Nanobody variants against a bacterial DOPA 4,5-dioxygenase-related protein

The target is a DOPA 4,5-dioxygenase-related protein from bacteria: MIKADDTPASVRPSAEKGTPTSMQDIHGYHAHIYFNAQTLDQARALCEAATEKFAVQMGRVHQKLVGPHPDWSCQLAFGHELLADVTLWLALNRDGLVVFLHPLTGNELRDHTDHAIWMGEVRPLDLSALTC

The starting nanobody, numbered sequentially along its chain, is: QWQLVESGGGLVQAGGSLRLSCTASGFLFEVNDIGWYRQTAGNEREWVAFIETGGRTDYADSVKGRFTISRDNAKNTVYLQMNSLKPEDTAVYYCATVDLDDDGAPQYWGQGTPVTVSS

Backbone model:
Amino acid sequence: MIKADDTPASVRPSAEKGTPTSMQDIHGYHAHIYFNAQTLDQARALCEAATEKFAVQMGRVHQKLVGPHPDWSCQLAFGHELLADVTLWLALNRDGLVVFLHPLTGNELRDHTDHAIWMGEVRPLDLSALTC
Amino acid sequence: QWQLVESGGGLVQAGGSLRLSCTASGFLFEVNDIGWYRQTAGNEREWVAFIETGGRTDYADSVKGRFTISRDNAKNTVYLQMNSLKPEDTAVYYCATVDLDDDGAPQYWGQGTPVTVSS
């Protein structure tokens, strides 16, 4: 007999109801490459390689905590046409770095929670940065 | 390669209106948050307004109610409609992509468009 995950709904009241009505609500994607002082050069090289291979936009290489992110991070932004290629390329080349990928639907909180795609491990986000 | 071009600046009398445009090339406009900044002679650039990819907007207190920011992703363009202009709005206006994860820090700048409001 397989045991199901027993998460009480009443213990998670911060979860919002609903999902995007369609994929047509998606304006694009962010992928955040997480790193620390020991993996900084690796993460920078990964993000720079992505910009050389794809039409992605690379953000700052943050050496501080910014927004909801629990680690230092660098953002890659890209359109729907690149989703399959960039996602697979990151999966094959992240080499142990954690990647947090999400769509841009206009619902920032849901994009970082219900719509999240994680590579490596799921990291806790500071969701208070997203509630305004 | 990455390019933001402002246009629509000029000379206008106090109380008048102007619409500034910021057109992007060489990157995906629809995935970028865009801000407007302005600079008066001898001062640092100051934030004026921004618009997120999802359409959420915010404004500096000095321009609330007079300025409206909007975006047209099909044209890769952000607009700043400036109404009820005052002489203190005289500045060079710049658009920039912004990193809202880094407290709205500008990433890529345009070259600017001058606005002069005469009394």

All structures here are computational models, and the effects on binding are predicted from them rather than measured.

The mutation A105R, in the binder's CDR3, is predicted to improve binding. Ala105 only grazes target Arg60, whereas the arginine lies against it. The pose shifts, and binder Asp101 gains a contact with target Gly67. The added packing may outweigh the cost of placing a positive charge near target Arg60 and Lys64. This variant becomes the working design.

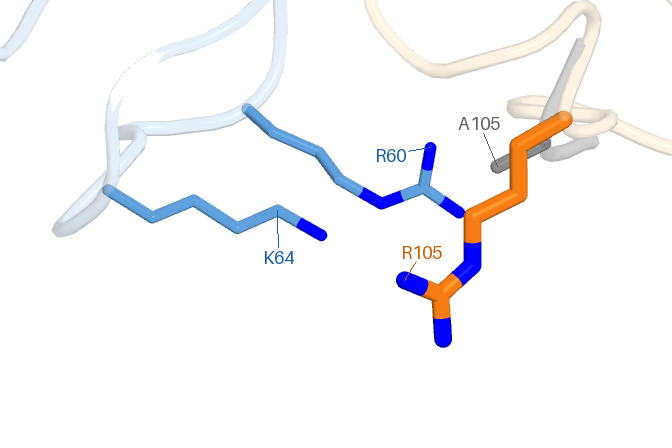
A105R with target Arg60 and Lys64, showing the old side chain in gray, the new one in orange and target residues in blue. In every panel, a dashed line is a polar contact in that particular model; the discussion ignores those that don't recur across predictions.

With E30S/T53V, in CDR1 and CDR2, predicted affinity increases. Binder Glu30 rests against target His27, while the smaller serine forms a hydrogen bond to that residue's backbone. Val53 keeps the threonine's contact with target Leu104 and also reaches His27. Either the new bond or the extra nonpolar contact could be responsible, and both mutations are carried forward.

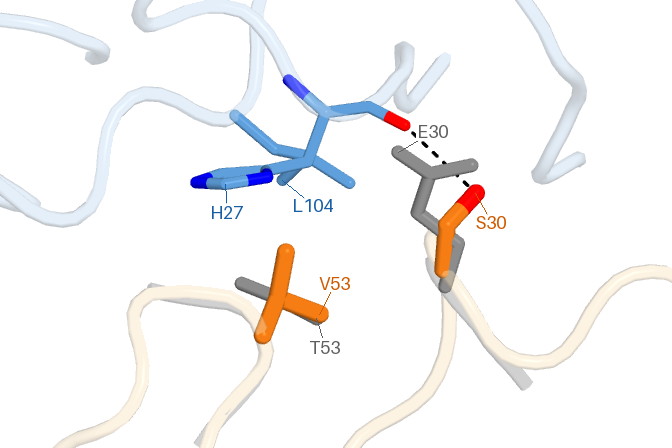
E30S/T53V with target His27 and Leu104.

S30L/P106Y, in CDR1 and CDR3, is expected to hurt binding severely. In the working design, Ser30 bonds to the backbone of target His27 and the backbone of Pro106 bonds to target Arg60. The variant cannot be placed reliably on the target, so there are no new contacts to interpret, and it is dropped.

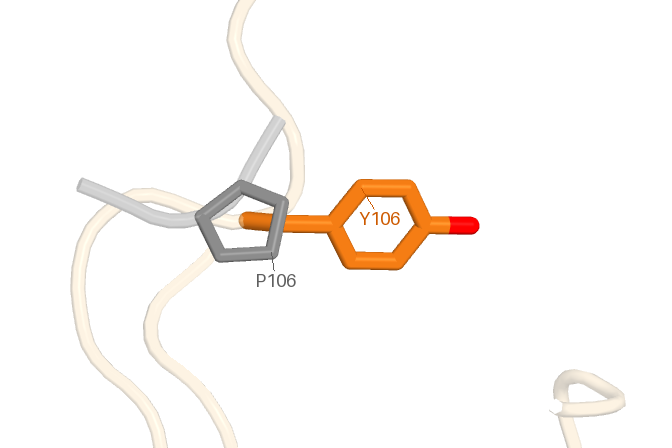
P106Y, with no target residue near enough to be drawn.

Predicted binding is much weaker with N32G/D99L, in CDR1 and CDR3. Binder Asn32 and Asp99 form hydrogen bonds to target Gln57 and His62, respectively. Glycine makes no lasting contact, and leucine only brushes target Gly59 and Gln75. In the shifted pose, binder Asp102 picks up a bond to His62, but binder Asp101 loses its hold on target Val66 and Gly67. One or both of the original polar side chains probably help seat the binder, and both stay.

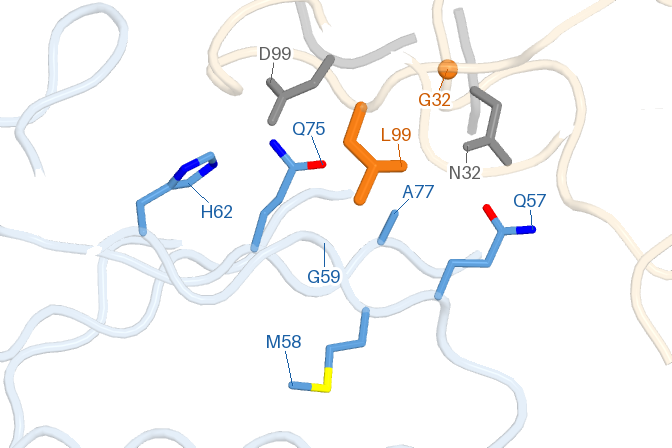
N32G/D99L with target Gln57, Gly59, His62 and Gln75.

E52K, in CDR2, leaves predicted affinity about the same. Binder Glu52 sits near the like charge of target Glu108, whereas lysine lies against that glutamate and forms a salt bridge. The contacts do not explain why this apparently better pairing brings no gain. The working design keeps Glu52.

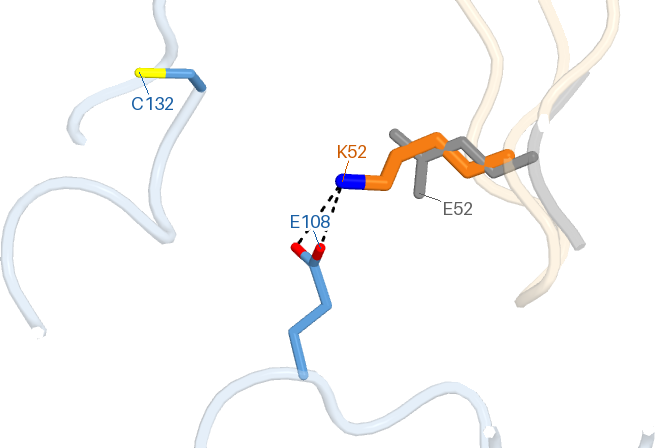
E52K with target Glu108 and Cys132.

The CDR3 pair R105Y/Y108L is predicted to impair binding. Tyr105 still leans on target Arg60, without the arginine's like charge, and binder Asp102 gains a salt bridge to Arg60. However, Leu108 gives up the tyrosine's packing with target Gln57 and its hydrogen bond to the backbone of target Met58, and binder Pro106 loses its backbone bond to Arg60. These losses seem to outweigh the gains, and neither mutation is kept.

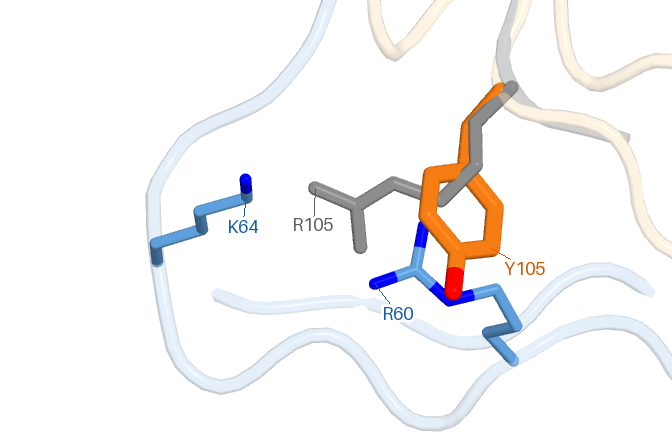
R105Y with target Arg60 and Lys64.

D101E/Q107Y, also in CDR3, is expected to help. Like the aspartate, Glu101 pairs backbone to backbone with target Gly67 and bonds to target His69. Tyr107 lies against target Gly59 and Arg60, which the glutamine hardly reaches. Binder Leu28 gains contact with target Phe78 and binder Asp99 forms a salt bridge with Arg60, although binder Tyr108 loses its bond to target Met58. The ring's broader surface is a plausible contributor, but the mutations are not tested separately. Both enter the working design.

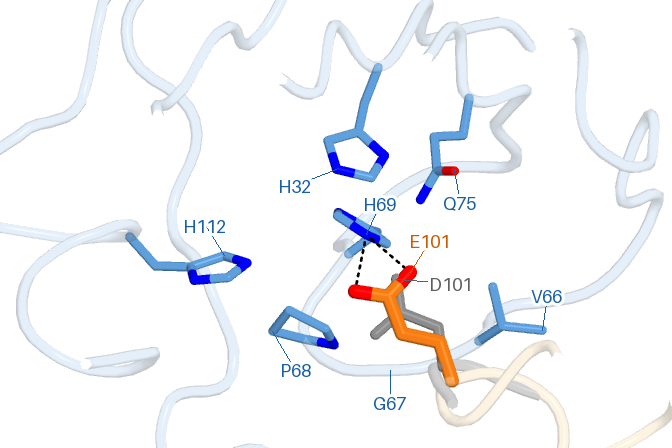
D101E with target Val66, Gly67, Pro68 and His69.

Predicted affinity decreases with G54S, in CDR2. Binder Gly54 lightly touches target His27 and Gly106. Serine sits more firmly against Gly106, while binder Leu28 loses its contact with target Phe78. The local contacts give no clear reason for the decline, and the variant is set aside.

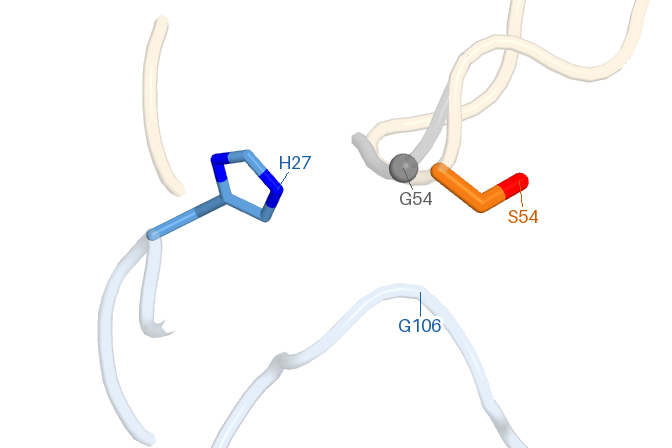
G54S with target His27 and Gly106.

G54H/D102N, in CDR2 and CDR3, is predicted to impair binding greatly. Binder His54 presses against target Gly106. Asn102 retains the aspartate's packing with target His62 and Val66 and adds hydrogen bonds to Gly67, His69 and Gln75, but the neutral amide loses the salt bridge to target Lys64. The pose shifts, bringing binder Glu101 near the like charge of target Glu108 and breaking the CDR1 bond to target His27 and contact with Leu104. The new bonds apparently cannot compensate, so the working design stands.

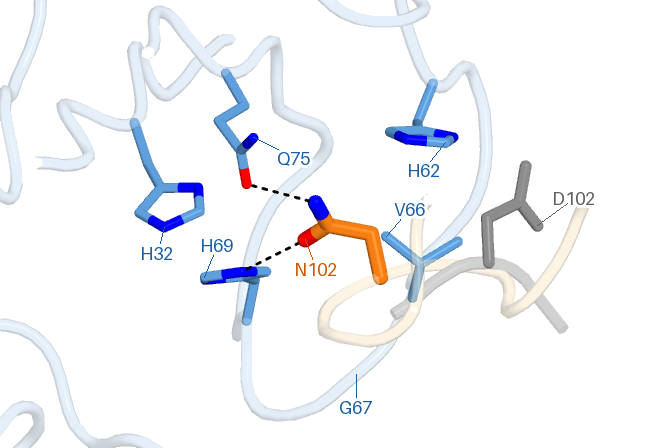
D102N with target His62, Val66, Gly67, His69 and Gln75, the old binder overlaid on the new pose.

With D99Y/P106D, both in CDR3, predicted affinity decreases sharply. Binder Asp99 has a salt bridge to target Arg60 and a hydrogen bond to His62, whereas tyrosine engages target Gln57, Gly59 and Gln75. Asp106 forms a salt bridge with Arg60 in place of the proline's backbone bond. These contacts belong to a different pose, which suggests that the original arrangement does not accommodate the pair. It is not retained.

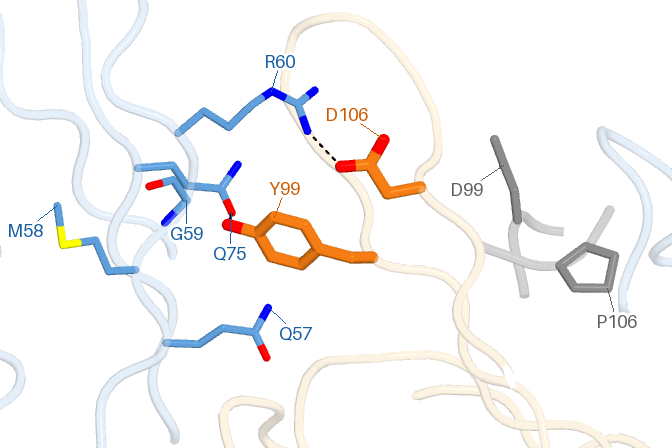
D99Y/P106D with target Gln57, Gly59, Arg60 and Gln75, the old binder overlaid on the new pose.

P106A/Y107A, in CDR3, is expected to hurt. Ala106 preserves the backbone bond to target Arg60, but Ala107 is too short to cover target Gly59 and Arg60 as the tyrosine does. Binder Asp99 also loses its salt bridge, and binder Leu28 its contact with target Phe78. Loss of the aromatic surface, of proline's rigidity, or of both could account for the result. Pro106 and Tyr107 remain.

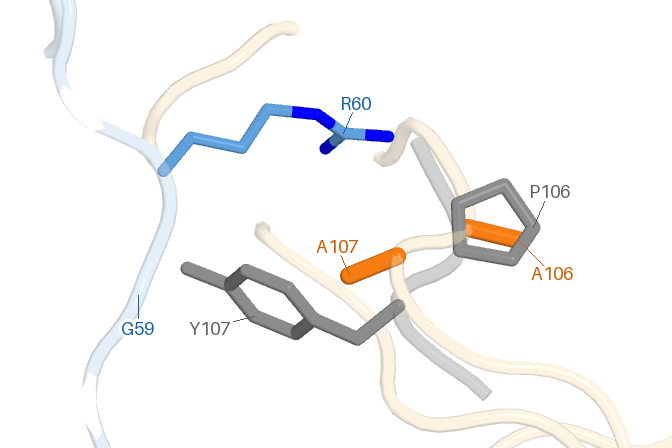
P106A/Y107A with target Gly59 and Arg60.

Predicted binding is stronger with E52K/V53T, in CDR2. Lys52 replaces a repulsion from target Glu108 with a salt bridge, and the restored Thr53 touches target Leu104 but no longer His27. In CDR1, Ser30 now packs against His27, and the backbones of Leu28 and Val31 bond to target Gln57 and His30, respectively. Since E52K alone is neutral in an earlier background, the gain may depend on the threonine or on the intervening CDR3 changes. Both mutations are adopted.

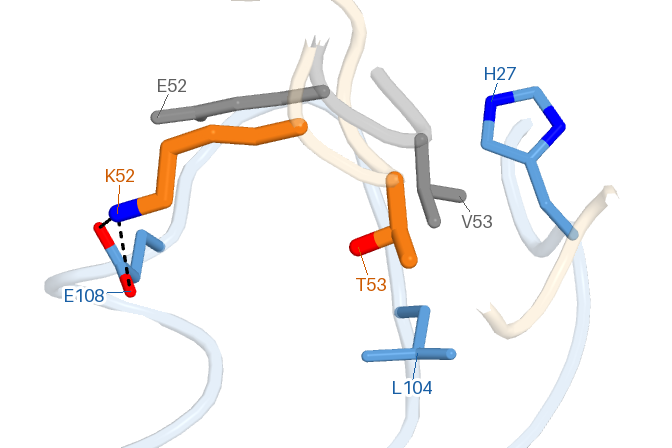
E52K/V53T with target His27, Leu104 and Glu108.

R56A/D102I, in CDR2 and CDR3, is expected to hurt considerably. Alanine removes the contact of binder Arg56 with target Cys132. Ile102 still fits against target His62 and Val66 but cannot pair with Lys64, and in the shifted pose binder Glu101 loses its packing with target Val66 and Gly67. Together with the D102N variant, this suggests a role for the negative charge at 102, though each carries a second mutation. The variant is discarded.

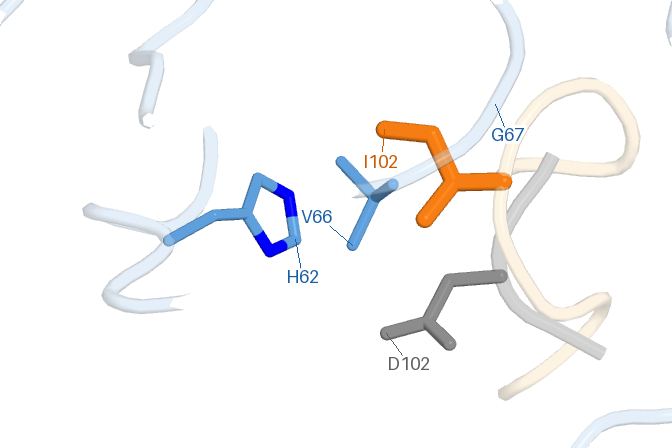
D102I with target His62, Val66 and Gly67, the old binder overlaid on the new pose.

F29I/E101D, in CDR1 and CDR3, has no appreciable effect on predicted binding. Neither residue at binder position 29 makes a persistent target contact. Asp101 stays against target Val66 and Gly67 but lacks the glutamate's hydrogen bonds to Gly67 and His69, and binder Leu28 loses its bond to target Gln57. Those bonds may matter little here, or Ile29 may offset their loss. The working design is unchanged.

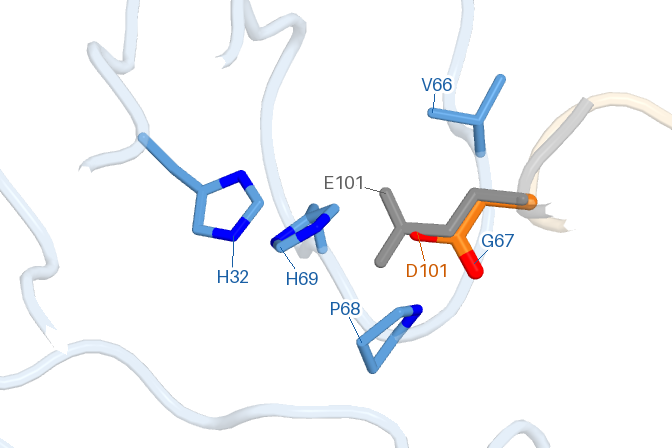
E101D with target Val66, Gly67, Pro68 and His69.

S30F, in CDR1, is predicted to impair binding. Phenylalanine still touches target His27 but has no hydroxyl to bond to its backbone. Binder Trp2 gains contacts with target Ala55 and Val56, and binder Phe27 with target Phe78, while binder Thr53 leaves target Leu104 and binder Leu28 and Tyr107 lose hydrogen bonds. A small polar side chain appears to suit this site better, and Ser30 is kept.

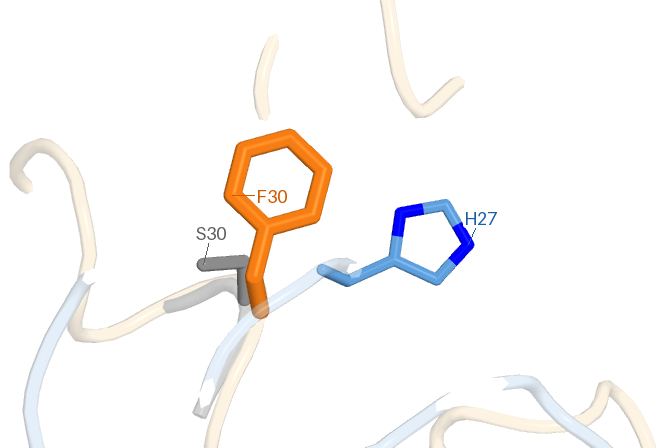
S30F with target His27.

Predicted binding is weaker with R56K/E101W, in CDR2 and CDR3. Lys56 does not maintain the arginine's contact with target Cys132. Trp101 spreads over target Val66, Gly67, Pro68 and Leu130 but forfeits the hydrogen bonds to Gly67 and His69, and binder Asp102 no longer rests on Val66. The larger nonpolar surface seems insufficient to repay the combined losses, and neither mutation is carried forward.

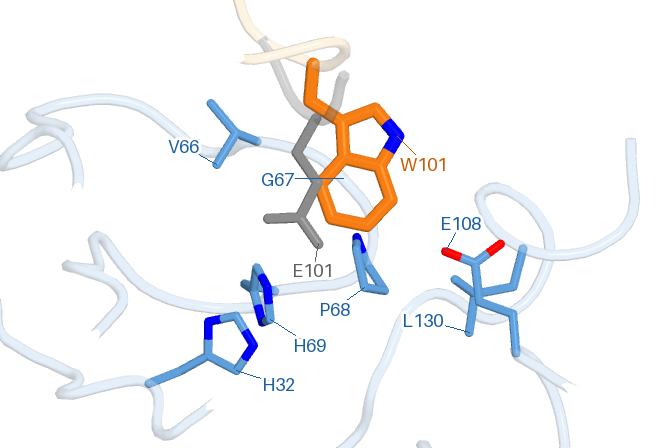
E101W with target Val66, Gly67, Pro68, His69 and Leu130.

R56F/P106W, in CDR2 and CDR3, brings a large decrease in predicted affinity. Phe56 only skims target Cys132, where the arginine packs, and Trp106 keeps the backbone bond to target Arg60. Binder Trp2 and Phe27 gain contacts around target Ala55, but binder Leu28, Val31 and Thr53 lose interactions with target Gln57, Gly28 and Leu104, respectively. One or both aromatic groups may disturb how the loops sit. The pair is rejected.

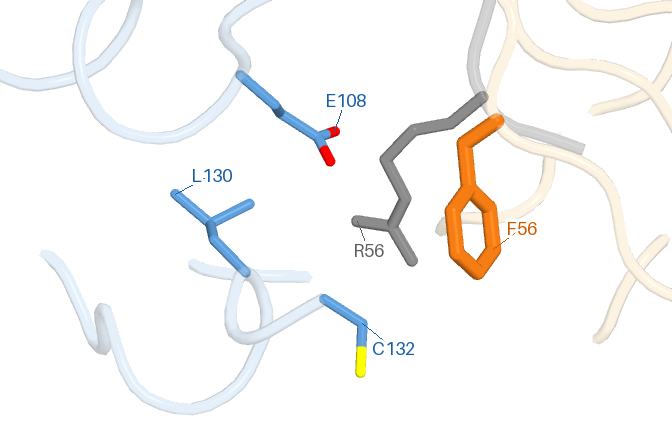
R56F with target Glu108, Leu130 and Cys132.

F29I/G54S, in CDR1 and CDR2, is predicted to improve binding. Ile29, like the phenylalanine, has no stable contact with the target. Ser54 grazes target Thr105 and Gly106, as glycine does, and also Glu108, while binder Leu28 loses its bond to target Gln57. These contacts do not explain the gain. G54S alone is unfavorable in an earlier background, so its effect may depend on Ile29 or on the neighboring Lys52 and Thr53. Both mutations are kept.

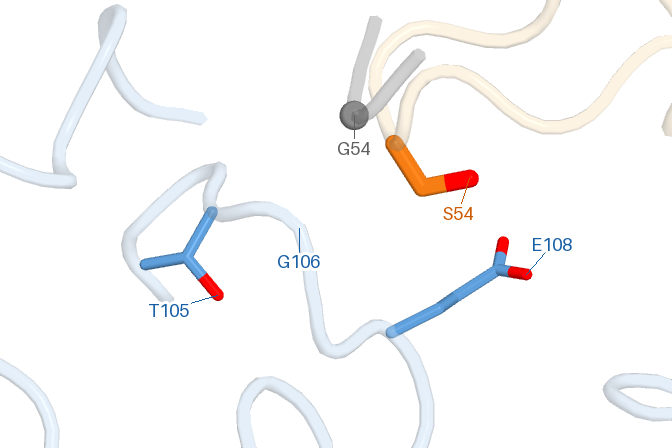
G54S with target Thr105, Gly106 and Glu108.

The best design overall carries F29I/E30S/E52K/G54S/D101E/A105R/Q107Y. Its interface is modelled with confidence, and its predicted binding is much stronger than that of the starting nanobody. Its sequence is: QWQLVESGGGLVQAGGSLRLSCTASGFLISVNDIGWYRQTAGNEREWVAFIKTSGRTDYADSVKGRFTISRDNAKNTVYLQMNSLKPEDTAVYYCATVDLEDDGRPYYWGQGTPVTVSS

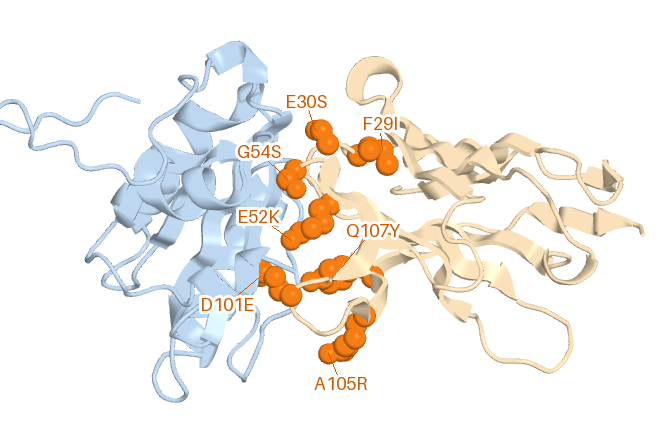
The whole final complex, with the target in pale blue, the binder in pale orange and side chains that differ from the start as orange spheres.

The predictions favor a binder whose CDR3 brings acidic side chains to the target loop from Gly59 to His69. Binder Asp99 pairs with target Arg60 and His62, binder Asp102 with target Lys64, and a glutamate or aspartate at 101 lies along target Val66 and Gly67. Target Arg60 also offers a packing surface, covered by a long side chain at binder position 105 and a tyrosine at 107, with Pro106 supplying a backbone bond between them.

In CDR1, the models favor a small hydrogen-bonding serine at 30 for target His27, a compact valine at 31 against target Gly28, Ala77 and Leu104, and an asparagine at 32 for target Gln57, which binder Trp2 and Phe27 also contact. In CDR2, Lys52 faces target Glu108 and Thr53 meets target Leu104, although Lys52, like Ile29 and Ser54, is favored only in combination.

The predictions argue against bulky residues at binder positions 30 and 101, removing the charge at 99 or 102, and replacing Arg56, Pro106 or the tyrosines at 107 and 108. Apart from S30F, these cautions rest on paired mutations, so the share of each position is uncertain.